The target is the ferrous iron transporter FeoA-like domain-containing protein from the Bacteroidota/Chlorobiota group.

Target sequence: MPEKATLALHDAELNTLYMVGRVKDQNPELLRYLEKKGVLPGVELTIVEKAPFNGPVAISLAGQVLSIGFAIAQDIFLIQPNQQ

Starting minibinder sequence: SPLTEDEKTIQAFMNYYRYLRRQGYPAPEIIEYIMEKAKGFGAPPDVRARLRRRLEEQAAREQ

Predicted structure:
């Protein structure tokens, strides 16, 4: 399966609609945590705030706000759902 | 009524299936890719069985 998503969460623009494309991770416990929080391929989100100095990223997802640490945000890759 | 957590999971993967179909990937390849990801994210076996059934139904409607 070709690569489908290349924009990391920490590089994404505020207040722009994205869809989670893939999560790059070798840690099954992290994937299970993300699943429980609803961070899955196909879920839509927006970036609410990015803290400075490699701080956490706040996202709005499924009617809730989540804070994602910088290291994890580097491993969540996004697409714009209406991109041709 | 609000969607169950299992239904929210299924809808997320269905949304990704639709995206990948719009990108031109064949349905059988997408289905196996999604089933691998659902297992990796820890979706329970009964949820994965429901997901596969919905993906296959969607693919059949596209023929």
């Amino acid at each position: 399966m070709p690569e489908k998503a290349t924009l990391a969460l920490h590089d994404a623009e505020l207040n722009t609609l994205y869809m989670v494309g893939r999560v790059k991770d070798q840690n099954p416990e992290l994937l299970r945590y993300l699943e429980k929080k609803g961070v899955l391929p196909g879920v839509e989100l927006t970036i609410v705030e990015k803290a400075p100095f490699n701080g956490p990223v706040a996202i709005s997802l499924a009617g809730q706000v989540l804070s994602i640490g910088f290291a994890i945000a580097q491993d969540i890759f996004l697409i714009q759902p209406n991109q041709q | 009524s609000p969607l169950t957590e299992d239904e929210k999971t299924i809808q997320a993967f269905m949304n990704y299936y639709r995206y990948l179909r719009r990108q031109g990937y064949p349905a059988p390849e997408i289905i196996e890719y999604i089933m691998e990801k659902a297992k990796g994210f820890g979706a329970p076996p009964d949820v994965r069985a429901r997901l596969r059934r919905r993906l296959e139904e969607q693919a059949a409607r596209e023929q």

All structures and mutation effects described here come from computation, not from laboratory measurement.

## Design 1

Q: With the starting binder as the template, what do Y25F, G40N and F41L do?

A: Together they are predicted to diminish binding. In the template, Phe41 on helix 2 rests against a largely hydrophobic target patch of Val23, Leu31, Glu35, Leu40 and Pro41. Loop residue Tyr25 meets target Met1 and Pro2, while Gly40 grazes Leu31. The mutant cannot be placed reliably, and no single mutation can be blamed.

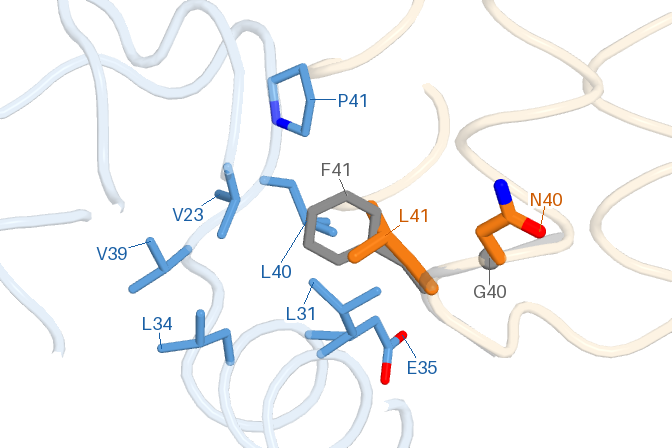
F41L and G40N overlaid on the template's pose near target Leu31 and Leu40, with old side chains gray, new ones orange and target residues blue. Dashes in these pictures mark polar contacts in a single prediction; a bond that most other predictions lack is treated as absent in the text.

## Design 2

Q: How does Y16I, on helix 1, fare?

A: It is expected to hurt. Tyr16 lies against target Met19, Gly21, Pro41 and Gly42 and hydrogen-bonds to the Gly21 backbone. Isoleucine's contacts are uncertain, but it lacks the flat ring and hydroxyl that probably suit this site.

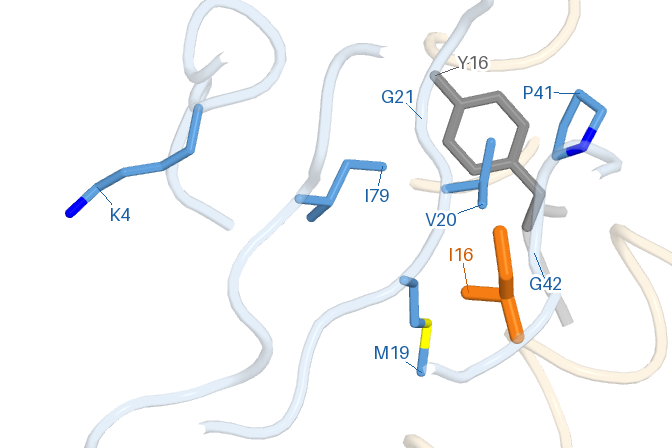
Y16I among target Met19, Gly21, Pro41 and Gly42.

## Design 3

Q: What follows from T9S, L20M and F41I?

A: Predicted binding diminishes. Thr9 touches target Leu40, while Leu20 has no stable partner. Trimming Thr9 and removing the Phe41 ring may leave Leu40 less well covered, though no dependable structure confirms this.

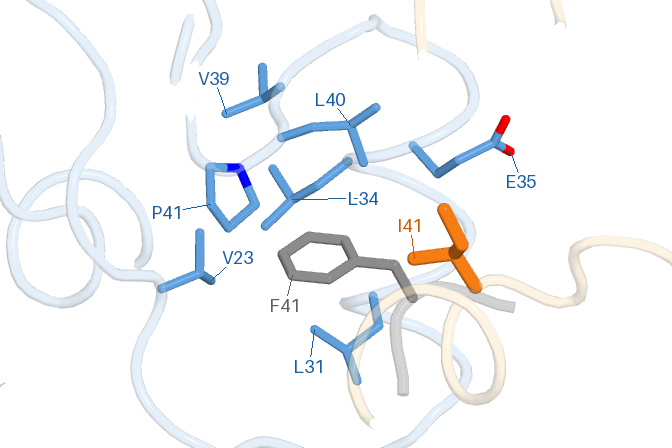
F41I facing target Val23, Leu31, Leu40 and Pro41.

## Design 4

Q: What does F41E do alone?

A: It is predicted to diminish binding sharply. Phe41's packing gives way to no clear binding mode, plausibly because a charged carboxylate is costly to bury against the target's valine, leucines and proline, and could be repelled by its Glu35.

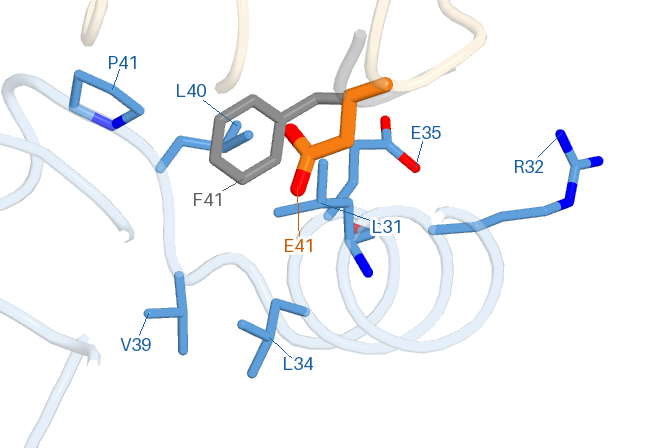
F41E overlaid on the template's pose near target Leu31, Glu35 and Leu40.

## Design 5

Q: How do Y16H, E29A and F41V compare with the template?

A: The combination is expected to hurt. Glu29 only brushes target Met1, whereas Tyr16 and Phe41 both pack extensively. Their smaller replacements may cover less surface, but the mutant's position is uncertain and the effects cannot be separated.

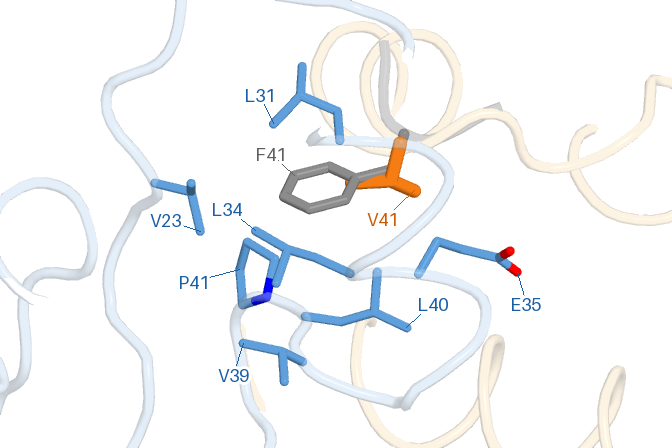
F41V overlaid on the template's pose near target Val23, Leu31 and Leu40.

## Design 6

Q: What happens with N15M, Y19F and F41A?

A: They are expected to hurt badly. On helix 1, Asn15 hydrogen-bonds to the backbone of target Gly42, and Tyr19 leans on target Met19 and Ile79. The new contacts are unresolved; losing the asparagine amide, the tyrosine hydroxyl or the Phe41 ring could each contribute.

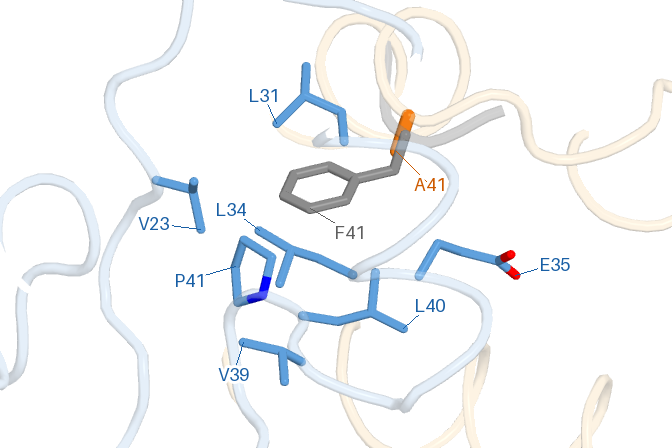
F41A overlaid on the template's pose near target Leu31, Leu40 and Pro41.

## Design 7

Q: What is the effect of N15R?

A: It is predicted to boost binding greatly, and this design becomes the template. Arg15 keeps the hydrogen bond to target Gly42 and reaches Met19 and Glu44, where its length and positive charge probably suit a partly greasy, partly acidic surface. Binder Ala12 shifts from target Leu40 to Gly42 and Val43, while Tyr16 loses touch with Met19 and Gly42.

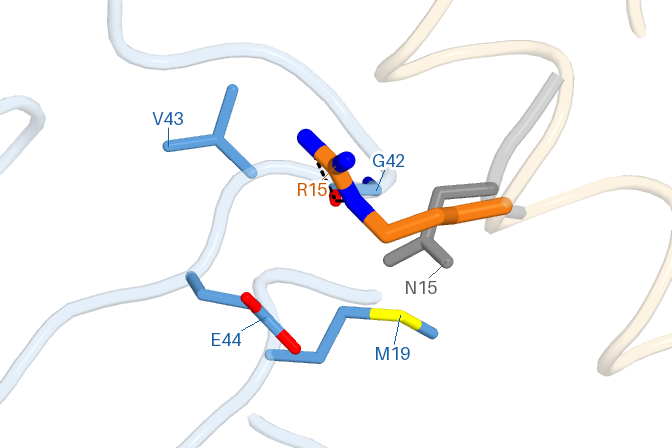
N15R beside target Met19, Gly42 and Glu44.

## Design 8

Q: How does this template respond to Y25H?

A: The mutation is predicted to diminish binding severely. Tyr25 touches target Met1, and the histidine version has no reliable placement. That modest contact does not explain so large a drop.

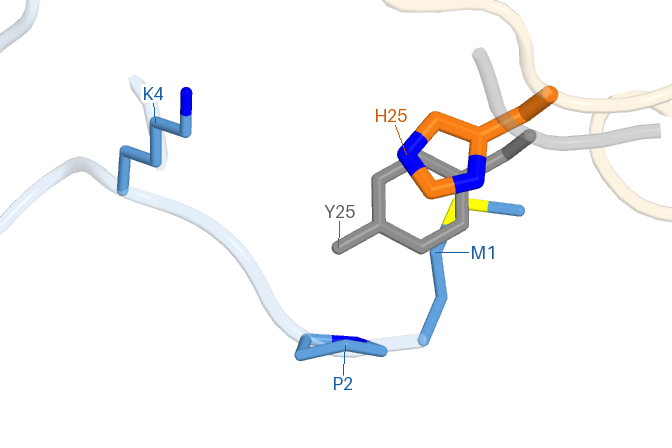
Y25H near target Met1, Pro2 and Lys4.

## Design 9

Q: What comes of Y19H, R22Y and F41A?

A: This set is expected to hurt greatly. Tyr19 now contacts target Glu3, Met19 and Ile79, while Arg22 has no lasting contact. The mutant's arrangement is unclear. Removing the Phe41 ring is a plausible cause, but the more polar His19 may share the blame.

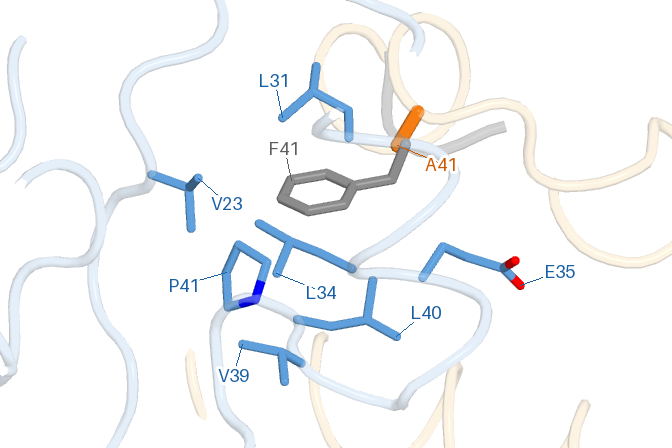
F41A overlaid on the template's pose near target Val23, Leu31 and Leu40.

## Design 10

Q: What does A43I do in the loop after helix 2?

A: It is expected to help, and joins N15R in the template. Ala43 makes no consistent contact, but Ile43 reaches target Glu35 and Leu40. The larger nonpolar side chain appears to extend the packing around Phe41.

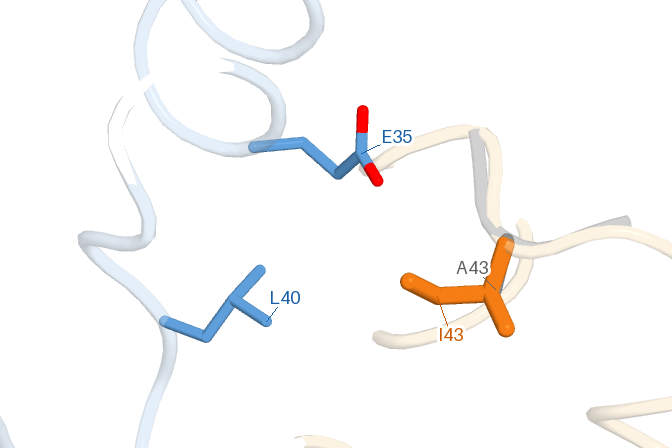
A43I beside target Glu35 and Leu40.

## Design 11

Q: How does G40A, on helix 2, fare?

A: Predicted binding is essentially unchanged, so the template stays. Alanine, like glycine, only skims target Leu31, suggesting that the added methyl finds little to grip.

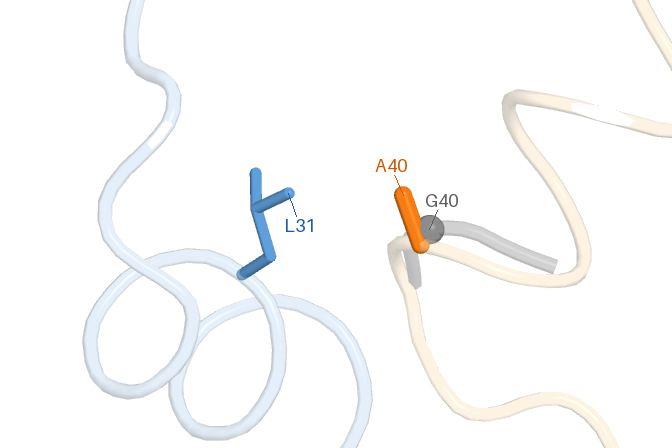
G40A near target Leu31.

## Design 12

Q: What does Y25H do with Ile43 present?

A: It is expected to make little difference and is not adopted. His25 retains tyrosine's contact with target Met1 and hydrogen bond to the Pro2 backbone, and adds packing against Pro2. Binder Tyr19 and Gln23 pick up target Glu3 and Lys4 respectively, while Ile43 loses Leu40. The contrast with Design 8 suggests that background matters, though the contacts do not show why.

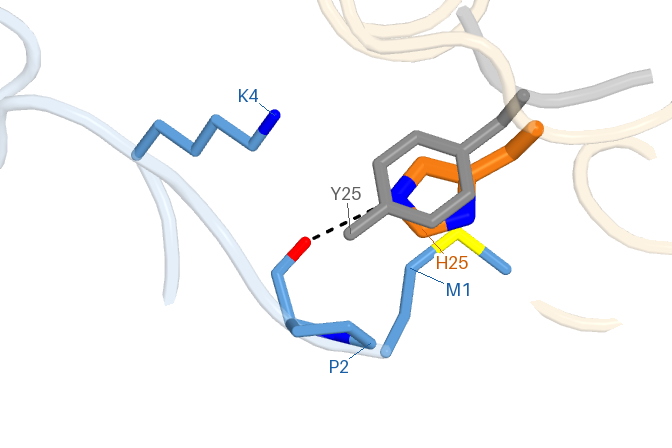
Y25H alongside target Met1, Pro2 and Lys4.

## Design 13

Q: What is the effect of A12N, on helix 1?

A: Binding is predicted to diminish. Asn12 meets target Gly42 and Val43 just as alanine does, but binder Thr9 loses target Leu40. The larger side chain may nudge the helix without gaining a hydrogen bond in return.

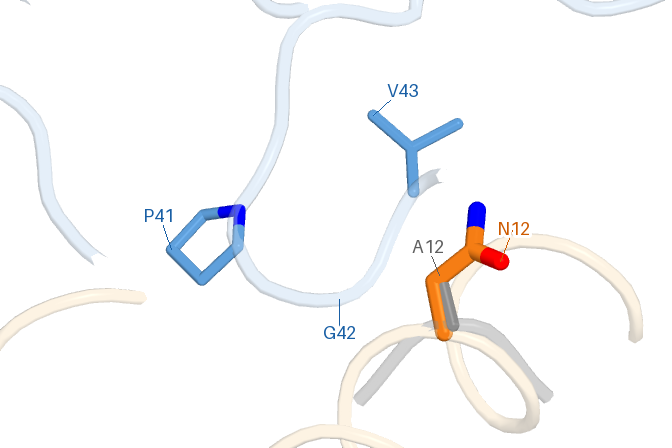
A12N facing target Pro41, Gly42 and Val43.

## Design 14

Q: What happens with Y19F, L20Y and Y33G?

A: The trio is expected to hurt considerably. In the template, Tyr19 covers target Met19 and Ile79, while Leu20 and Tyr33 both contact target Met1. No trustworthy complex emerges. Glycine removes a ring and may loosen helix 2, but added bulk at position 20 or the lost hydroxyl at 19 could also matter.

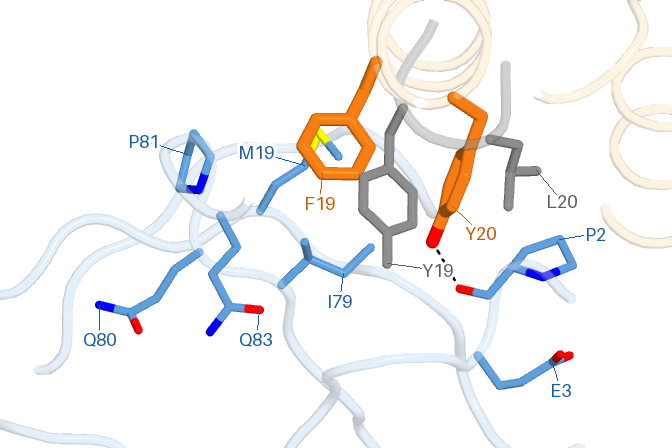
Y19F and L20Y near target Pro2, Glu3, Met19 and Ile79.

## Design 15

Q: What follows from E5K, Y25H and G40A?

A: They are predicted to boost binding, and all three enter the template. On helix 1, Glu5 has no regular partner, whereas Lys5 forms a salt bridge with target Glu35. His25 adds packing against target Pro2, Ala40 still only grazes Leu31, and binder Tyr19 gains target Glu3. Since Y25H and G40A are each neutral on the same template, the charge reversal is the likeliest contributor, but it is never tested alone.

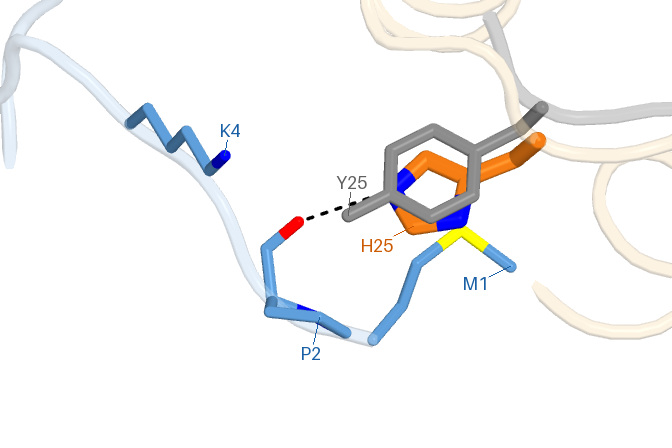
Y25H with target Met1, Pro2 and Lys4.

## Design 16

Q: How does A12L fare?

A: It is predicted to diminish binding steeply and is dropped. Leu12 adds target Leu40 to alanine's Gly42 and Val43 contacts, and binder Arg15 gains target Met19, but Thr9 and Ile43 both lose Leu40. As with asparagine, extra bulk here seems to displace neighbouring contacts.

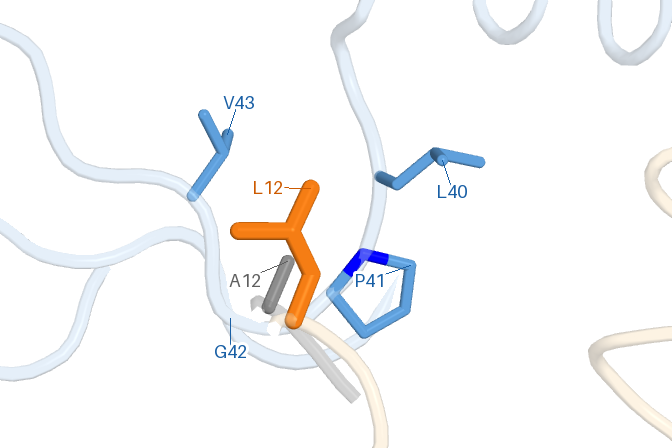
A12L against target Leu40, Gly42 and Val43.

## What the target wants

Design 15 is the best overall. Its mutations, E5K, N15R, Y25H, G40A and A43I, are together predicted to boost binding greatly over the start, with a confidently modelled interface.

Final sequence: SPLTKDEKTIQAFMRYYRYLRRQGHPAPEIIEYIMEKAKAFGIPPDVRARLRRRLEEQAAREQ

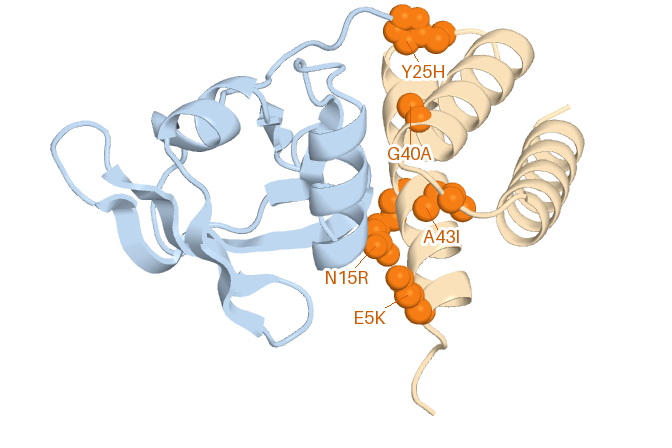
The final complex, with the target pale blue, the binder pale orange and side chains that differ from the start as orange spheres.

The predictions favor a binder that covers the target's hydrophobic patch around Leu40 with aromatic Phe41, supported by nonpolar Ile43 and by Thr9. On helix 1, they favor tyrosine at 16 against target Gly21 and Pro41, and a long hydrogen-bond donor, arginine, at 15 beside Gly42. Less directly, they support lysine at 5 opposite target Glu35, Tyr19 over Met19 and Ile79, and Leu20 and Tyr33 around Met1.

Binder position 40 accepts glycine or alanine, while histidine at 25 is tolerated only in the designs carrying Ile43. The changes to avoid are enlarging Ala12, replacing Tyr16 with isoleucine and putting an acid at 41. Smaller nonpolar residues at 41 also look unfavorable, although they appear only alongside other mutations.